The binder covered a surface made of loops on a RidA family protein from a Spirochaetota bacterium, where prolines, isoleucines and valines lay among polar and charged side chains. The complexes were computer models, and every effect on binding was estimated from them rather than measured.

Target sequence: MPIKHYNFDNLPKGGPYSHLVEAHGFLFISGVIPIDITKNVVIHDDIAKATELVLNNIKLIIENAGSTMQNIVKITVYLKDMEYFQQMNEIYKKFFPSNPPSRTCIGVADLPAGAPIEIDAIAIR

Starting binder sequence: RRSLEEDERIIEEYFRSKPGTKLQKYIREEIRRIRSPEELEAFAREAFRGARGLFYYQNGNDIDEEAFREIFYEYFDRVVAEVRAQ

The predicted pose of the binder on its target:
């Protein structure tokens, strides 16, 4: 089987997609929005908390698949408002203190559930 | 097309489900820390926005939105009354 699909029951999911798909040594991580499953809400009003929750959930997805955050080669950040950029960066750099992955960051008209941020990633095994 | 009564049943089932009881527990815990009517109103709007976003993300956009709002605030107000009665 050249393509492997990973889904984790303890992580939030809201549609017809896998948390992670592995092919040819690459790990493709679906976009993550700031769902707090302990409270059962999407986080809207605190971009720093929302960014931290998203990156922590990406970390859990990667680690459950047997890789690490250091193996991420590409991050795409989607912001509902580019005014969030500096606050997002302050949290983001804590997750990538050295040798950060390549990155695209764009402002978008809307995100699922009205989320303020979504992040996807590509990693290597 | 579903009737309004069917939409209300789906929303009520949500609030009785595990996700809905997690939301109510979160509301209960936060209300215990709130000291002013202004803080309560601000929290209610924040909780509603977060709950609505996730509910429609998971359940689709064809469920009546005013019904969700009305039922959310019925549960919210019930939790407030329960906390204040303690």
């Amino acid at each position: 089987m050249p393509i492997k699909h990973y889904n984790f029951d303890n992580l939030p999911k809201g549609g017809p997609y896998s948390h992670l798909v592995e092919a040819h040594g690459f790990l493709f991580i679906s976009g993550v929005i700031p769902i707090d499953i302990t409270k059962n809400v999407v986080i809207h009003d605190d971009i720093a908390k929302a960014t931290e929750l998203v990156l922590n959930n990406i970390k859990l997805i990667i680690e459950n698949a047997g890789s690490t955050m250091q193996n991420i080669v590409k991050i795409t950040v989607y912001l509902k408002d580019m005014e969030y950029f500096q606050q997002m960066n302050e949290i983001y750099k804590k997750f990538f203190p050295s040798n950060p992955p390549s990155r695209t960051c764009i402002g978008v008209a809307d995100l699922p559930a009205g989320a303020p941020i979504e992040i996807d990633a590509i990693a290597i095994r | 097309r579903r009737s309004l009564e069917e939409d209300e049943r789906i929303i009520e089932e949500y609030f009785r489900s595990k996700p809905g009881t997690k939301l109510q527990k979160y509301i209960r815990e936060e209300i215990r820390r709130i000291r002013s009517p202004e803080e309560l109103e601000a929290f209610a709007r924040e909780a509603f926005r977060g709950a609505r976003g996730l509910f429609y993300y998971q359940n689709g956009n064809d469920i009546d939105e005013e019904a969700f709002r009305e039922i959310f605030y019925e549960y919210f107000d019930r939790v407030v009354a329960e906390v204040r009665a303690q």

The binder had 86 residues in four helices. On helix 3, its Tyr57 and Leu54 lay against largely nonpolar target residues, Gly50 paired backbones with target Val42, and Arg49 formed a salt bridge with target Asp45. Binder Tyr14 and Pro19 hydrogen-bonded to target Asn40, and binder Tyr26 rested on target Lys39 and Val41. Each design below was made from the best design so far and compared with it.

Introduced together into the starting binder, Y14L and Y57F were a large setback for predicted binding. No reliable complex emerged. Binder Tyr14, on helix 1, had hydrogen-bonded to target Asn40, and binder Tyr57 to target Tyr17. Both mutations removed a hydroxyl, so losing those bonds was a plausible cause, but neither mutation could be blamed alone.

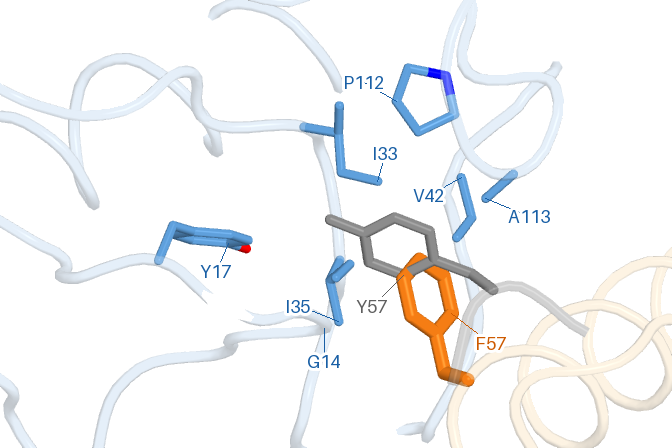
Y57F laid onto the earlier pose near target Tyr17, Ile33, Ile35 and Pro112, with the old side chain gray, the new one orange and target residues blue. The close-ups each come from a single predicted structure, whose polar contacts are dashed; the discussion ignores those that don't recur across predictions.

It seemed from the models that K22W left affinity lower. On binder helix 2, lysine and tryptophan alike only grazed the target loop from Ile37 to Asn40. The contacts did not explain the decline, though a bulky ring may have been poorly suited to this exposed edge.

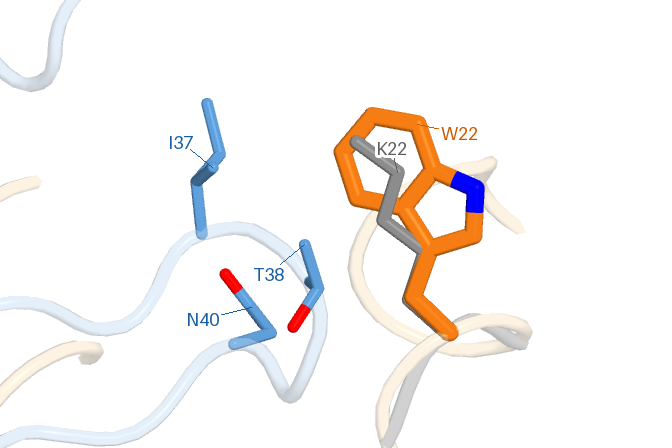
K22W beside target Ile37, Thr38 and Asn40.

The G50P substitution sharply reduced predicted affinity. The backbone hydrogen bond between binder Gly50 and target Val42 gave way to a model with no dependable placement of the binder. Proline lacks an amide hydrogen and distorts helices, and its ring probably obstructed this close approach.

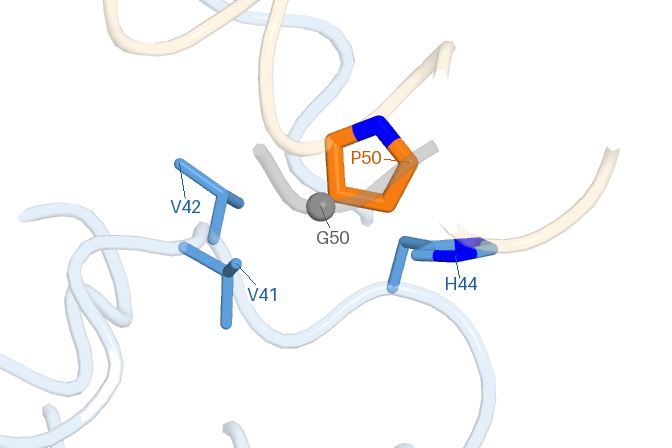
G50P beside target Val41, Val42 and His44.

With L23A, modelled binding suffered badly. Binder Leu23, on helix 2, had made only glancing contact with target Lys39, Asn40 and Val41, yet the alanine design could not be docked convincingly. The leucine may have supported the binder's own helix packing.

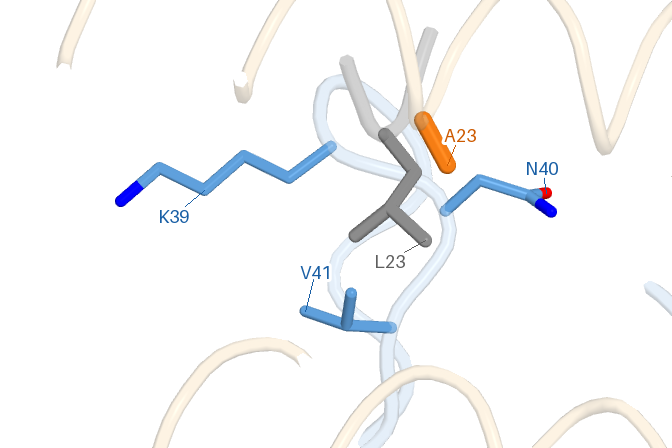
L23A near target Lys39, Asn40 and Val41.

In the G53S design, binding was expected to increase. Binder Gly53, on helix 3, had hardly reached target Val42 and Ala113. Serine packed against both and against target His44, and hydrogen-bonded to His44 and the Ala113 backbone, although binder Arg49 lost its backbone hydrogen bond to His44. A small side chain apparently filled a gap, and this became the best design so far.

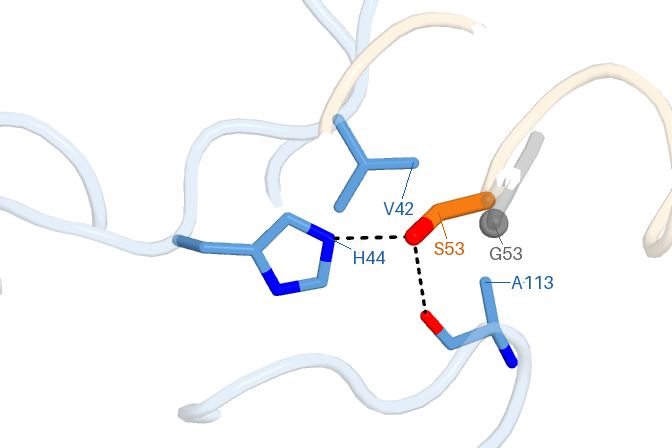
G53S among target Val42, His44 and Ala113.

Introduced into this binder, G50Q was a setback for predicted binding. Glutamine leaned on target Val41, but the backbone bond to target Val42 disappeared. New contacts from binder Lys22, Leu54 and Tyr57 to target Ile37, Pro12 and Lys13, respectively, did not compensate. As with proline, a side chain here seemed to hold the backbones apart.

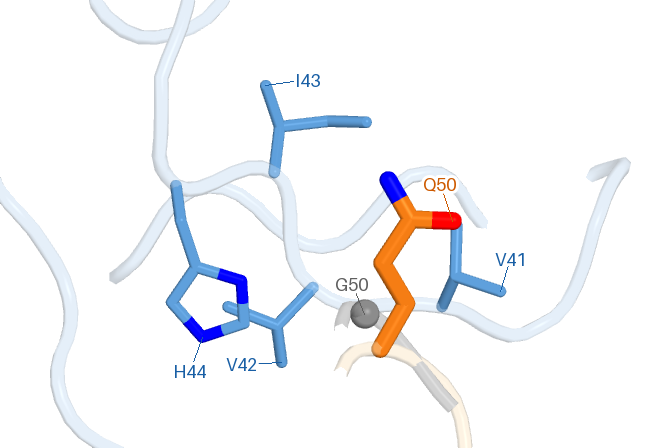
G50Q beside target Val41, Val42, Ile43 and His44.

Together, R49Y and L54Y appeared to leave computed affinity far lower. Binder Tyr49 still lay against target His44 but could not replace the salt bridge to target Asp45. Binder Tyr54 gained a hydrogen bond to target Asn40 while giving up the leucine's packing on Val42. Elsewhere, binder Lys22 bonded to the target Ile37 backbone, but binder Tyr14 let go of target Asn40 and binder Tyr26 of target Val41. Lost charge pairing and crowding could both have contributed.

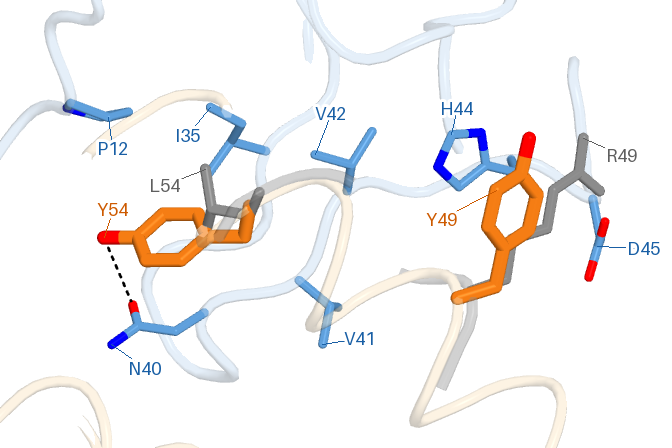
R49Y and L54Y against target Ile35, Asn40, Val41, Val42, His44 and Asp45.

The L23Q substitution reduced predicted affinity. Glutamine did reach the target, packing on Asn40 and hydrogen-bonding to its backbone, and binder Lys22 and Tyr57 also added contacts. However, binder Tyr26 came away from target Val41. Like alanine, glutamine may have lacked the hydrophobic bulk needed to hold helix 2 in place.

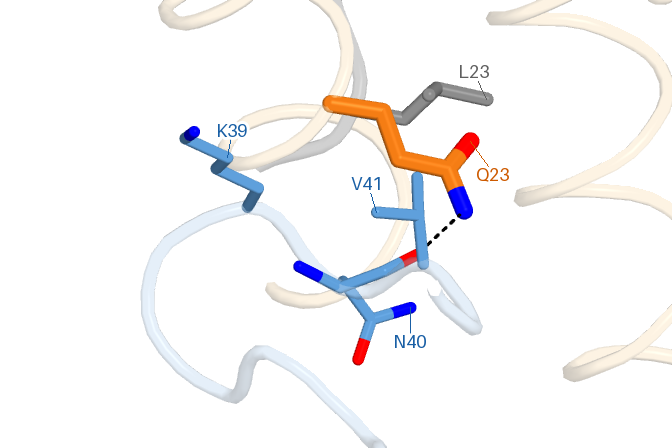
L23Q near target Lys39, Asn40 and Val41.

With T21E and P37E together, modelled binding improved. Neither binder position, on helices 2 and 3 respectively, touched the target consistently before or after. Yet binder Leu54 and Gln58 now packed on target Pro12, and binder Tyr57 on target Lys13. The effect was presumably indirect, perhaps through a small shift of the helices, and could not be assigned to either mutation. Both were carried forward with G53S as the best design so far.

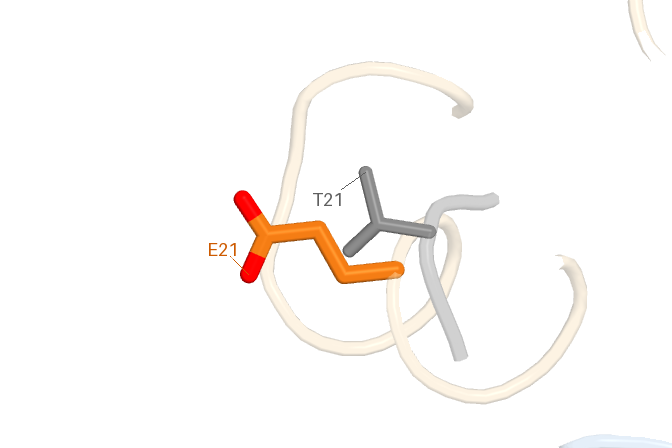
T21E, with no target residue close enough to be drawn.

In the E5A design, binding was expected to stay about level. This position on binder helix 1 made no lasting contact with the target as either residue, so its charge probably mattered little. The mutation was not kept.

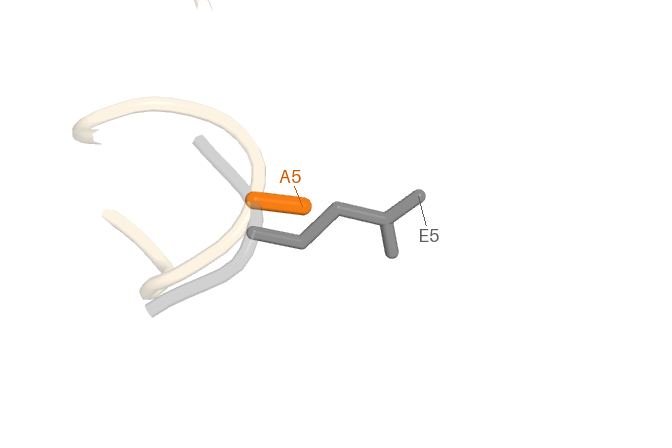
E5A, with no target residue within drawing range.

Introduced as a pair, G50V and L54S were a severe setback for predicted binding. The models gave no trustworthy complex. Valine put a branched side chain where the binder's backbone had met target Val42. Serine removed the leucine that had covered target Pro12, Ile35, Asn40, Val41 and Val42. Either change could have been responsible.

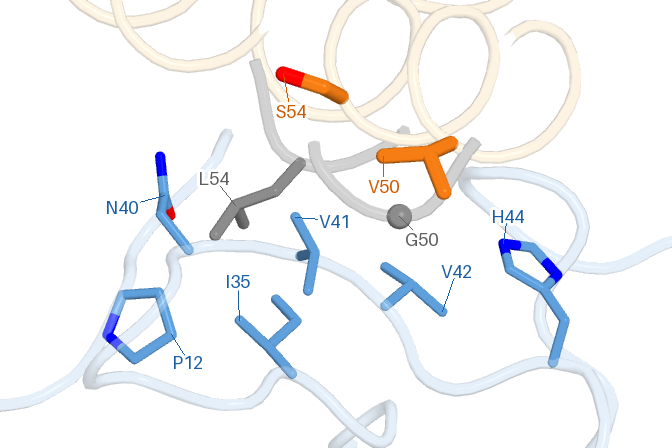
G50V and L54S near target Pro12, Ile35, Asn40, Val41, Val42 and His44.

It seemed that V80A left computed affinity roughly where it was. Neither valine nor alanine on binder helix 4 engaged the target, and the smaller residue was apparently tolerated. The best design so far was unchanged.

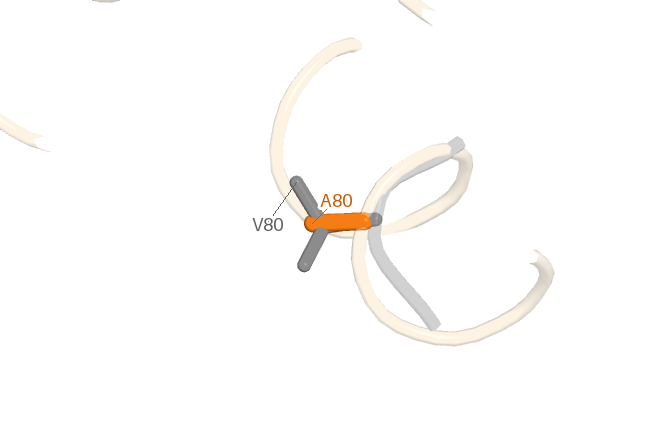
V80A, with no target residue near enough to show.

The P19G and V79I substitutions together were about neutral for predicted affinity. Binder Pro19 by now only brushed target Asn40, and glycine restored a backbone hydrogen bond to it. Binder position 79, on helix 4, stayed clear of the interface. The bond brought no evident net gain, and neither mutation was retained.

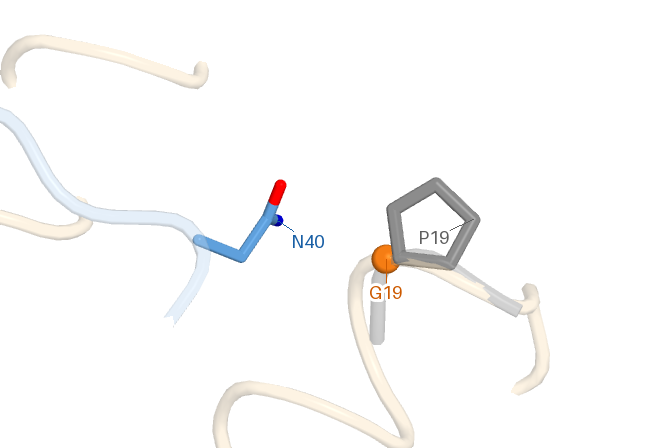
P19G next to target Asn40.

With A51M and Q58A, modelled binding suffered heavily. On binder helix 3, methionine only skimmed target Asn40 and Val41, as Ala51 had, while Ala58 lost the glutamine's packing on target Pro12. Binder Glu46 also moved away from the like-charged target Asp45, which was not enough to help. Uncovering Pro12 may have hurt, as may strain from methionine within the binder, and the two could not be separated.

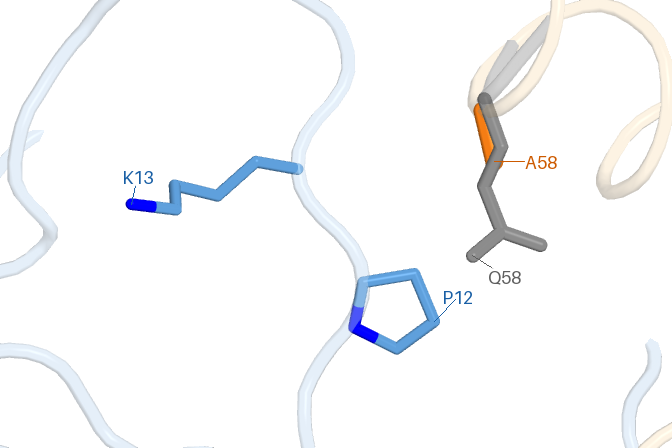
Q58A near target Pro12 and Lys13.

In the R49S design, binding was expected to decrease steeply. Serine scarcely reached target His44 and lost the salt bridge to target Asp45. Further along the helix, binder Leu54 and Gln58 left target Pro12, and binder Tyr57 left target Lys13. Consistent with the earlier design containing R49Y, the long, positive arginine seemed to anchor helix 3.

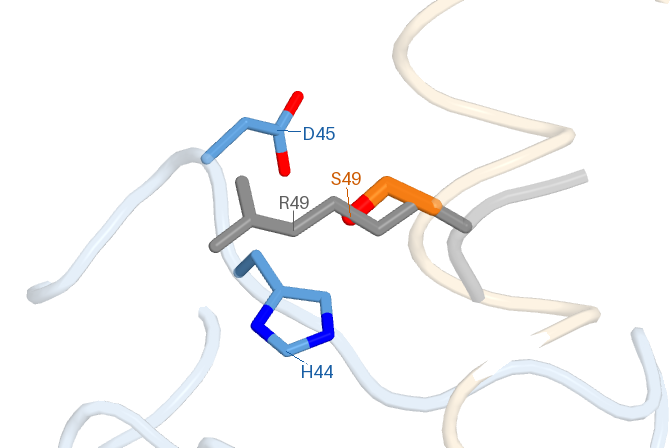
R49S beside target His44 and Asp45.

Introduced alone, Y57V was a large setback for predicted binding. Binder Tyr57 had packed against target Lys13, Gly14, Ile33, Ile35, Pro112 and Ala113 and hydrogen-bonded to Tyr17. Valine merely grazed Gly14 and Ala113. Binder Leu54 also lost target Pro12 and Val42, and binder Gln58 lost Pro12. The pocket probably needed a ring's reach, and the earlier design containing Y57F left open whether it needed the hydroxyl too.

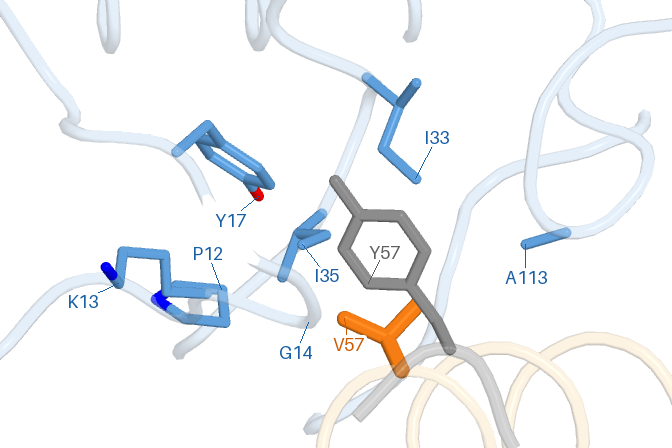
Y57V among target Lys13, Gly14, Tyr17, Ile33, Ile35 and Ala113.

It seemed that S53A left computed affinity about where it was. Binder Ala53 packed on target Val42 and Ala113 without the serine's hydrogen bonds to His44 and the Ala113 backbone. This suggested that the gain over glycine came mainly from filling space or steadying the helix, with little owed to the hydroxyl. Serine was retained.

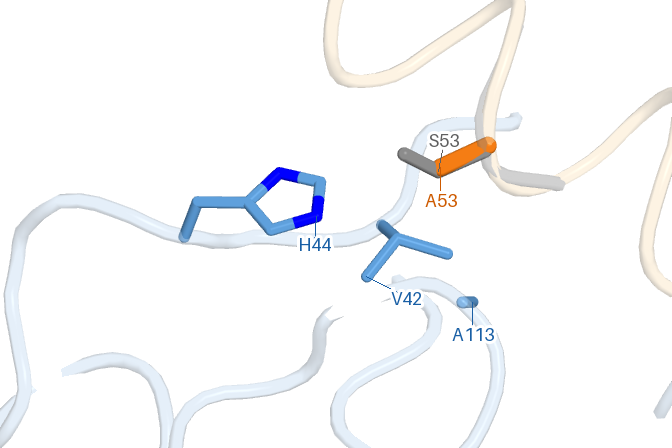
S53A among target Val42, His44 and Ala113.

The best design overall carried T21E, P37E and G53S. It was predicted to bind better than the starting binder, and its interface was modelled with confidence.

Final binder sequence: RRSLEEDERIIEEYFRSKPGEKLQKYIREEIRRIRSEEELEAFAREAFRGARSLFYYQNGNDIDEEAFREIFYEYFDRVVAEVRAQ

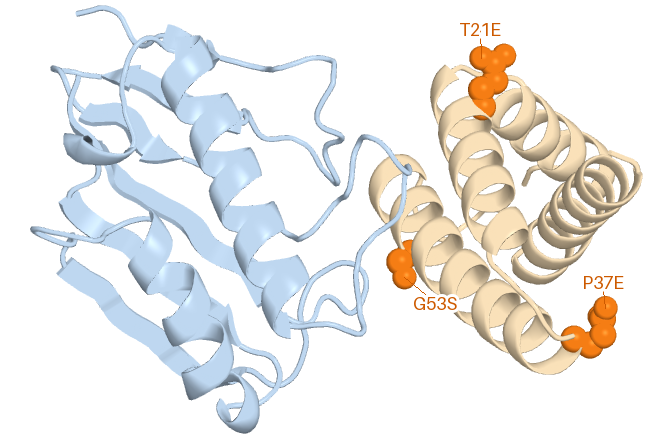
The final complex, with the target pale blue, the binder pale orange and the side chains that differ from the start as orange spheres.

The predictions favored a binder whose helix 3 carried the interface. They preferred a long, positive side chain at binder position 49 against target His44 and Asp45, glycine at 50 for backbone pairing with target Val42, and serine or alanine at 53. Tyrosine suited binder position 57, filling the pocket around target Ile33, Ile35 and Pro112 and bonding to Tyr17. Binder Leu54 over the target's nonpolar residues, Gln58 on target Pro12 and Tyr14 at target Asn40 also looked worth keeping, though each was changed only alongside another mutation. On helix 2, the models preferred leucine at 23 and lysine over tryptophan at 22, with Lys22 ultimately bonding to the target Ile37 backbone. They also favored the glutamate pair at binder positions 21 and 37, away from the target. They argued against adding a side chain at 50, removing the charge at 49, shrinking 57, or giving up hydrophobic packing for an extra hydrogen bond.